Designing a small helical binder for a bacterial tyrosine phosphatase

How do you hold on to a surface where charged and oily side chains sit shoulder to shoulder? This site on a gammaproteobacterial protein tyrosine phosphatase mixes lysines, arginines and aspartates with isoleucines and tyrosines. Covering any of them displaces water, and a binder must offer something in return.

Here is the target: MAEQLTVVFICMGNICRSPLAHAVFSQLVQQQGLQERITVDSAGTHANHTGKKPDIRAIKVARVNGYEVNKLRSKKITQKLMRQADYVLAMDQQNISDLQLAFGEPETNKIDLLLNYHSLLSGENVPDPYYRDYAAFENVLAMVENAALGLLQHIRHSHQV

And here is the starting binder, 63 residues with two helices facing the site: QRRRRRRSRDEIREELRYLLQYIRIFLEYFEEDDGDVDDDDIENFFDDVEDFMEHILDDLRNQ

Here is the predicted structure of the unmutated complex.
Amino acid sequence: MAEQLTVVFICMGNICRSPLAHAVFSQLVQQQGLQERITVDSAGTHANHTGKKPDIRAIKVARVNGYEVNKLRSKKITQKLMRQADYVLAMDQQNISDLQLAFGEPETNKIDLLLNYHSLLSGENVPDPYYRDYAAFENVLAMVENAALGLLQHIRHSHQV
Amino acid sequence: QRRRRRRSRDEIREELRYLLQYIRIFLEYFEEDDGDVDDDDIENFFDDVEDFMEHILDDLRNQ
């Protein structure tokens, strides 16, 4: 029963929120010895940051908390990646709307809010920290850490990994 | 009317503080040995500052 799964995190630009989710979830997957069973990726709904490093505040908050995002580069979500994904985790409702506009069923059936896996904040958005302060990036990381634990737990039970 | 303008000014001040913090964090990264800042990173920083400034100006104009 060696199931190969792909988990994709989505935000608008792929420089603030989804790189943090990507790094956090990748570390959890590795810590559980699941890196050969679960592939982690991230992308943006928009191309305007394609090729860029994560936001320097995302790099800082990640590094201070034991994650690395500096090797990630922004990319726009593609039809190919949507087809490959088993899970597409959006940061907010606007991300979902943008994905639904760009893609059709069955790919859009895989889309869920990341925080639906959070222990307390199901249905909520991960706020965009871009025009905010560093504390907003710390808050994003905390939300993402909790939701990533819930997501991994869900995946392990649902896929017997 | 006066309450709306006061709130708008408070928002502008706060956004300026956020921009200032962003600039400080970039400078800290730029000065670190392992920051590995290249010319593209510097150019992207100025693009981000421009985006920040336009966001603040839009808030001022649209209140």

Every structure is a model, and every verdict on binding comes from prediction rather than measurement. Each mutant carries replacements in the binder and is compared with the baseline, the best design so far.

We begin with Glu28Arg + Tyr29Ala on the first helix. Glu28 forms a salt bridge with the target's Lys60, and Tyr29 rests on its Ile56. The predicted effect is negative. Arginine puts positive charge beside Lys60, and alanine hardly reaches Ile56. Either repulsion or lost packing could be responsible.

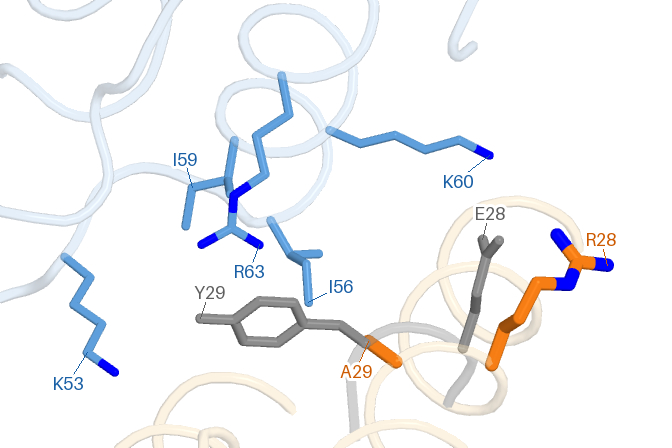
Tyr29Ala and Glu28Arg near the target's Ile56 and Lys60, with old side chains gray, new ones orange and target residues blue. Each close-up shows one of several predicted models, with close polar atoms joined by dashes; some don't hold up in repeat predictions, and the text doesn't count them.

Next comes Tyr29Lys + Asn44Tyr, changing that same tyrosine and an asparagine that lies against the target's Lys52. Computed binding goes down. Both packing contacts survive, but the new lysine sits near the target's Arg63, so like charges may be part of the cost.

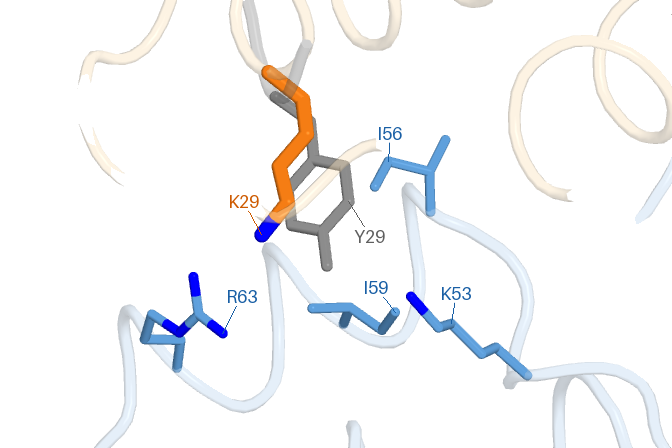
Tyr29Lys with the target's Ile56, Ile59 and Arg63.

Now take Tyr18Lys + Ile25Met. Tyr18 leans on the target's Arg132 and Asp133, while Ile25 nestles among its Ile56, Arg57, Lys60 and Tyr134. Computed binding is about the same. Lysine keeps the tyrosine's partners and hydrogen bonds to the backbone of the target's Tyr131. Methionine lets go of Ile56, which the binder's Phe26 now touches. Gains and losses may cancel.

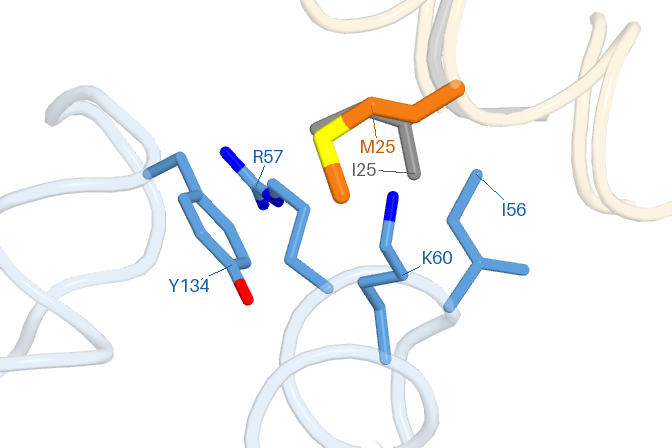
Ile25Met among the target's Ile56, Arg57, Lys60 and Tyr134.

In Asp34Pro + His55Tyr, the loop aspartate has no lasting partner, and the histidine, on the second helix, meets the target's Tyr131. The predicted effect is essentially neutral. One ring seems to stand in for another, and proline stays clear of the target. The binder's Asp33 and Asp36 form salt bridges with the target's Arg63, to no evident benefit.

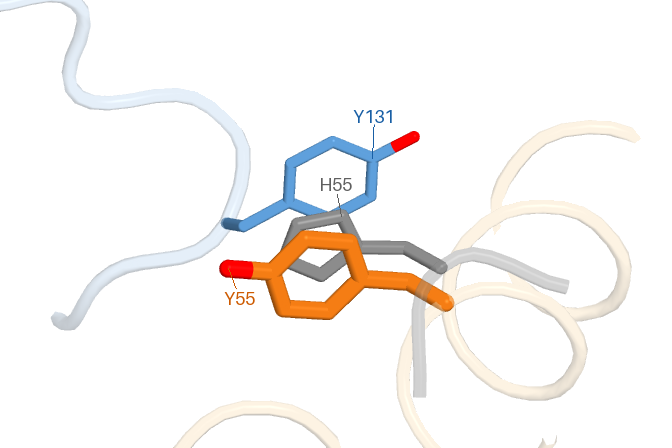
His55Tyr beside the target's Tyr131.

What about Tyr18Asn + Phe52Met? Tyr18 contacts the target's Arg132 and Asp133, and Phe52 its Tyr131. This pair is computed to be favorable, and both replacements enter the baseline. Asparagine keeps the same neighbors, while methionine reaches the target's Tyr130 as well as Tyr131. The binder's Asp48 also settles against Tyr130, and its Asp36 gains a salt bridge to the target's Lys53. A flexible side chain may fit the two tyrosines better, though we cannot divide the credit.

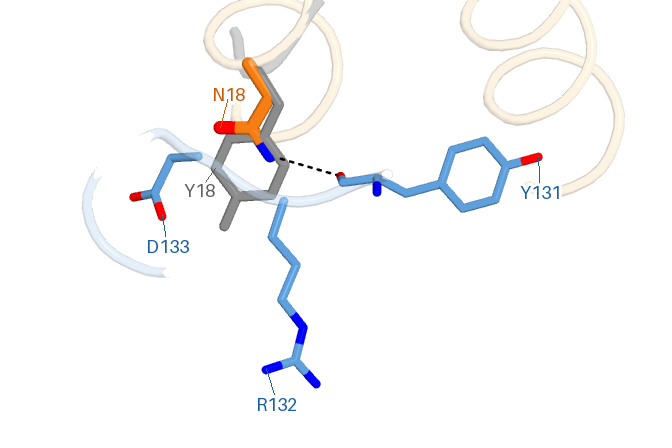
Tyr18Asn with the target's Tyr131, Arg132 and Asp133.

From here we try Phe26Val + Tyr29Gly. Phe26 grazes the target's Ile56, and Tyr29 lies firmly on it. Computed binding goes down. Valine still only grazes, glycine makes no steady contact, and the binder's Asp36 loses its hold on the target's Lys53. Uncovering Ile56 probably matters, and glycine may also loosen the helix.

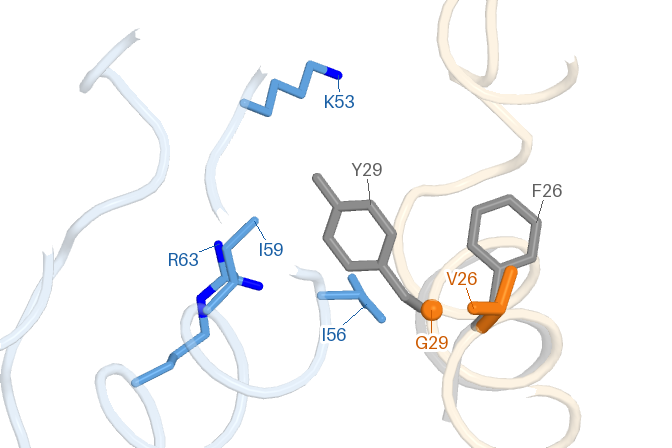
Tyr29Gly and Phe26Val near the target's Lys53, Ile56 and Ile59.

The next mutant is Asn18His + Asp36Leu. Asn18 touches the target's Arg132 and Asp133, and Asp36 holds its Lys53 by a salt bridge and a backbone hydrogen bond. The predicted effect is negative. Histidine adds a hydrogen bond to the backbone of the target's Tyr131, while leucine keeps the backbone bond but cannot pair with a charge. That loss may contribute, as may the bulkier histidine.

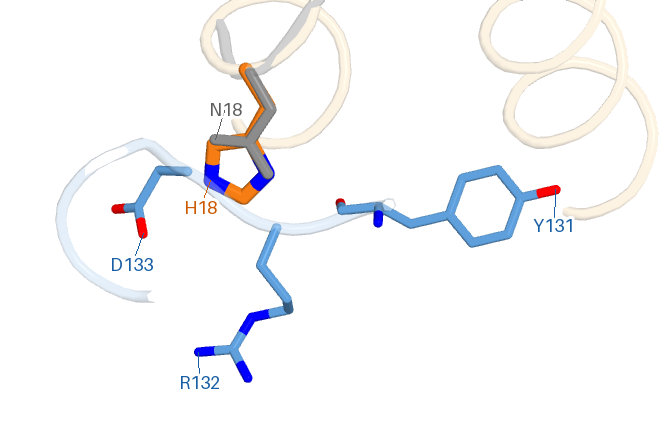
Asn18His with the target's Tyr131, Arg132 and Asp133.

Consider Ile25Asp + Asn44Asp, at the isoleucine beside the target's Ile56 and Tyr134 and the asparagine against its Lys52. This is computed to be strongly unfavorable, even though the aspartates form salt bridges with the target's Lys60 and Lys52. Position 25 loses its packing, the binder's Gln21 leaves the target's Tyr134, and Glu28 gives up Lys60. Charge pairs apparently cannot make up for a snug hydrophobic fit here.

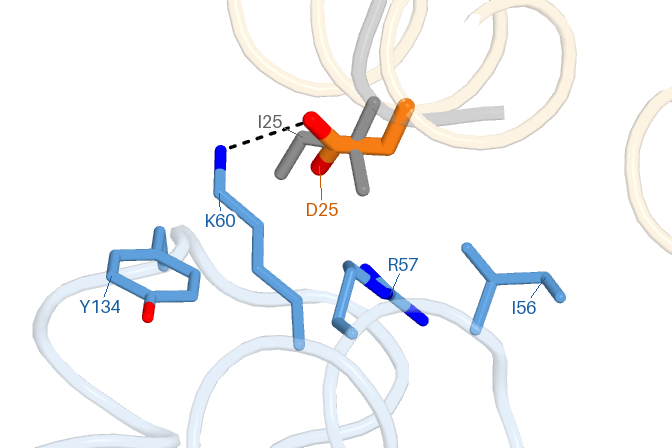
Ile25Asp among the target's Ile56, Arg57, Lys60 and Tyr134.

Tyr22Glu + Ile25Leu changes two residues that both lie on the target's Ile56 and Arg57. Computed binding goes down. Leucine keeps the isoleucine's partners. Glutamate pairs with Arg57, but abandons Ile56 and approaches the target's Asp55, and the binder's Gln21 again leaves Tyr134. I suspect the acid, although leucine's different shape could also shift the helix.

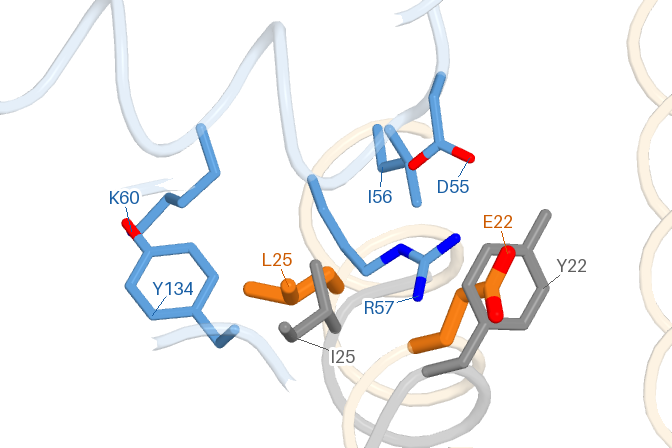
Ile25Leu and Tyr22Glu with the target's Asp55, Ile56, Arg57 and Tyr134.

Now Asn18Gln + His55Met, where asparagine meets the target's Arg132 and Asp133 and histidine its Tyr131. The predicted effect is strongly negative. Both new residues keep those partners, though the binder's Met52 slips off the target's Tyr130. The contacts do not explain so large a drop.

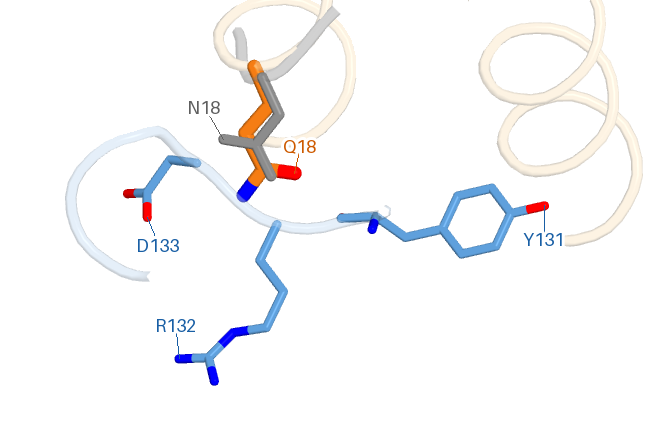
Asn18Gln with the target's Tyr131, Arg132 and Asp133.

We turn to Gln21Phe + Ile25Lys. Gln21 lies against the target's Tyr134 and hydrogen bonds to its backbone, with Ile25 packed alongside. Computed binding goes down sharply. Phenylalanine touches the target's Arg57 and Tyr134 but cannot make that bond, and lysine only brushes its Ile56 and Lys60. The salt bridges from the binder's Glu28 and Asp36 also vanish. A positive charge is probably unwelcome between Arg57 and Lys60.

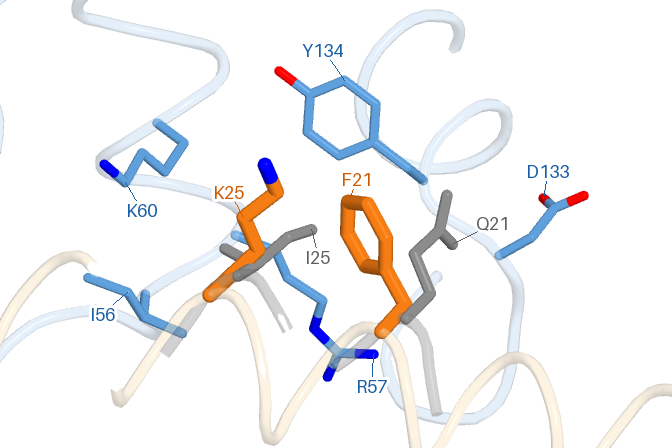
Ile25Lys and Gln21Phe near the target's Ile56, Arg57, Lys60 and Tyr134.

On the second helix we have Asp41Tyr + Asp51Phe. Asp41 forms a salt bridge with the target's Lys53, and Asp51 skims its Tyr130 and Tyr131. The pair is computed to be unfavorable. The new tyrosine touches the target's Lys53 and Ile56 and hydrogen bonds to the backbone at Pro54 and Ile56, while phenylalanine stays peripheral. But Lys53 loses its salt bridges to both position 41 and the binder's Asp36, which may outweigh those gains.

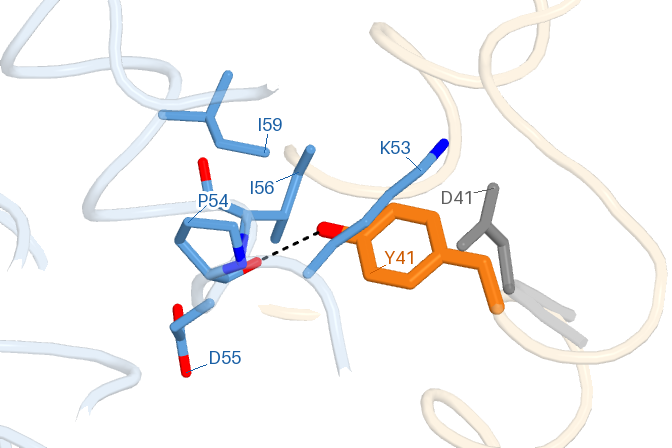
Asp41Tyr with the target's Lys53, Pro54 and Ile56.

Tyr22Asp + Asp41Gly replaces the ring on the target's Ile56 and Arg57 and the acid paired with its Lys53. The predicted effect is strongly negative. The model cannot place this binder reliably, so we have no new contacts to read. Removing two footholds together is a plausible cause.

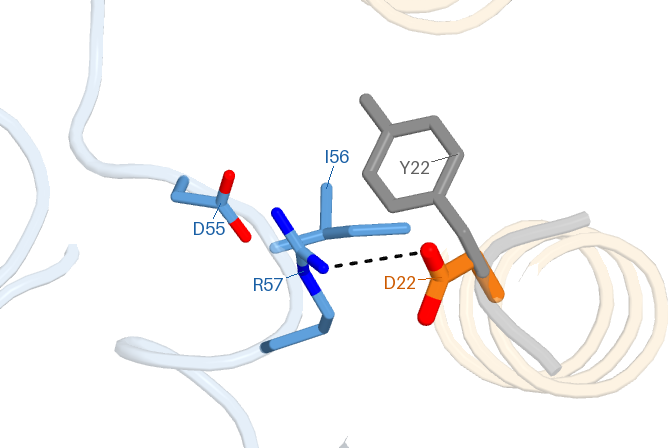
Tyr22Asp near the target's Asp55, Ile56 and Arg57.

Tyr22Asp + Asp41Trp changes those same two residues, this time with a large ring at 41. Computed binding again goes down steeply, and the placement remains uncertain. Bulk at 41 does no evident good, but both mutants carry Asp22 and lack Asp41, so we cannot separate those effects.

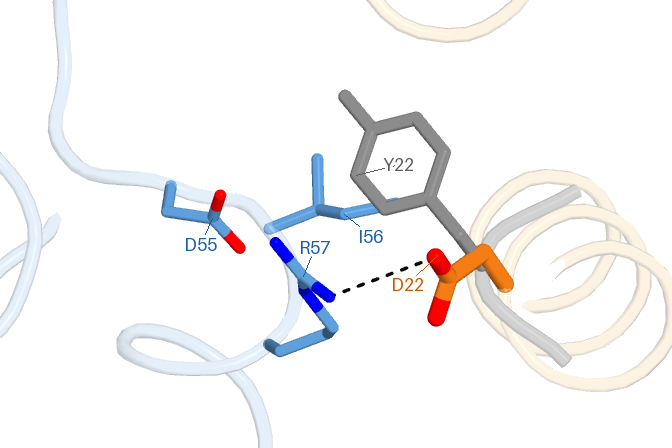
Tyr22Asp, from the tryptophan mutant, near the target's Asp55, Ile56 and Arg57.

Next is Gln21Tyr + Glu28Tyr, at the residues bonded to the target's Tyr134 backbone and Lys60 side chain. This is computed to be highly unfavorable. Tyr21 still touches Tyr134 but hydrogen bonds to Lys60 instead, Tyr28 finds no steady partner, and the binder's Ile25 loses Tyr134. The original polar pairings probably help hold this helix in position.

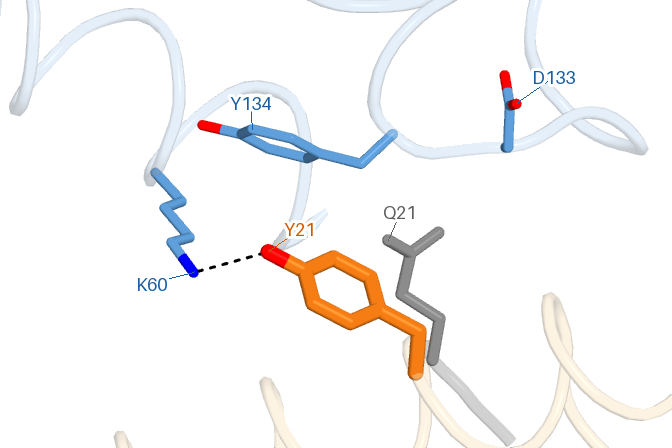
Gln21Tyr with the target's Lys60, Asp133 and Tyr134.

Then there is Tyr22Phe + Asp33Phe. Tyr22 covers the target's Ile56 and Arg57, and Asp33, in the loop, scarcely reaches its Arg63. Computed binding goes up, and both replacements are kept. Phe22 holds the same partners without the hydroxyl, Phe33 lies against Arg63, and the binder's Phe26 closes onto Ile56. The salt bridge from Asp36 to the target's Lys53 disappears, so it seems dispensable. Broader nonpolar contact, perhaps with a cation–π interaction at Arg63, could explain the gain, though neither replacement is tested alone.

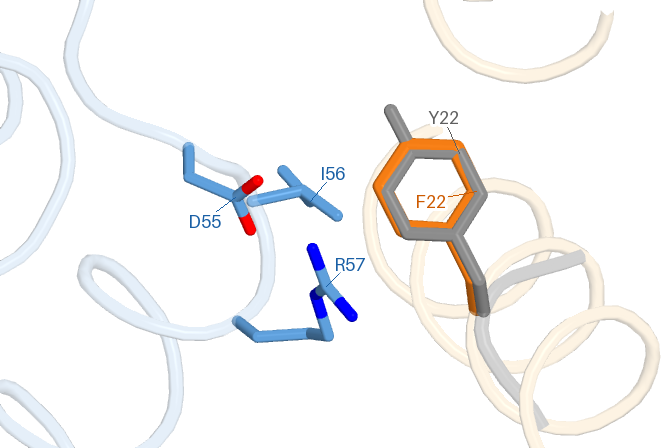
Tyr22Phe with the target's Asp55, Ile56 and Arg57.

That makes the best design Tyr18Asn + Tyr22Phe + Asp33Phe + Phe52Met. Its interface is modelled with confidence, and its predicted binding is far better than at the start.

Here is its sequence: QRRRRRRSRDEIREELRNLLQFIRIFLEYFEEFDGDVDDDDIENFFDDVEDMMEHILDDLRNQ

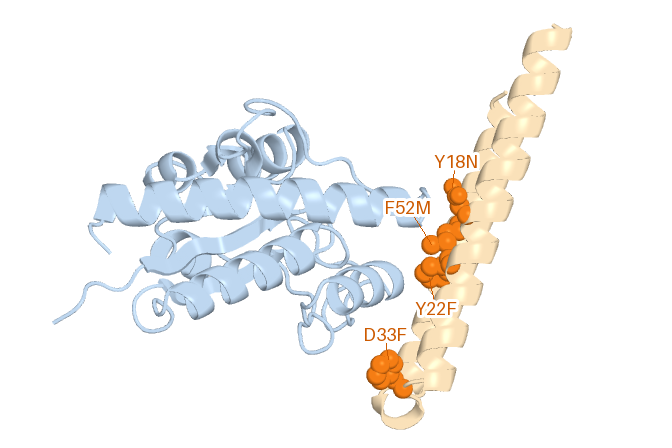
The final complex, with the target pale blue, the binder pale orange and side chains that differ from the start as orange spheres.

So what does this target want? Bearing in mind that replacements always come in pairs, the predictions favor a hydrophobic core around its Ile56: a ring at binder position 22, isoleucine at 25, phenylalanine at 26 and tyrosine at 29. Methionine appears tolerable at 25. Around that core, they favor Gln21 bonded to the backbone of the target's Tyr134, Glu28 paired with its Lys60, and Asp41 paired with its Lys53. At the edges, they favor a compact Asn18 by the target's Arg132 and Asp133, Phe33 on its Arg63, Met52 across its Tyr130 and Tyr131, and histidine or tyrosine at binder position 55.

They argue against acids at 22, either charge at 25, small residues at 29, positive charges at 28 or 29, and rings in place of the polar partners at 21, 28 and 41. Basic as this site is, the predictions favor keeping its hydrophobic patch covered over trading that cover for extra salt bridges.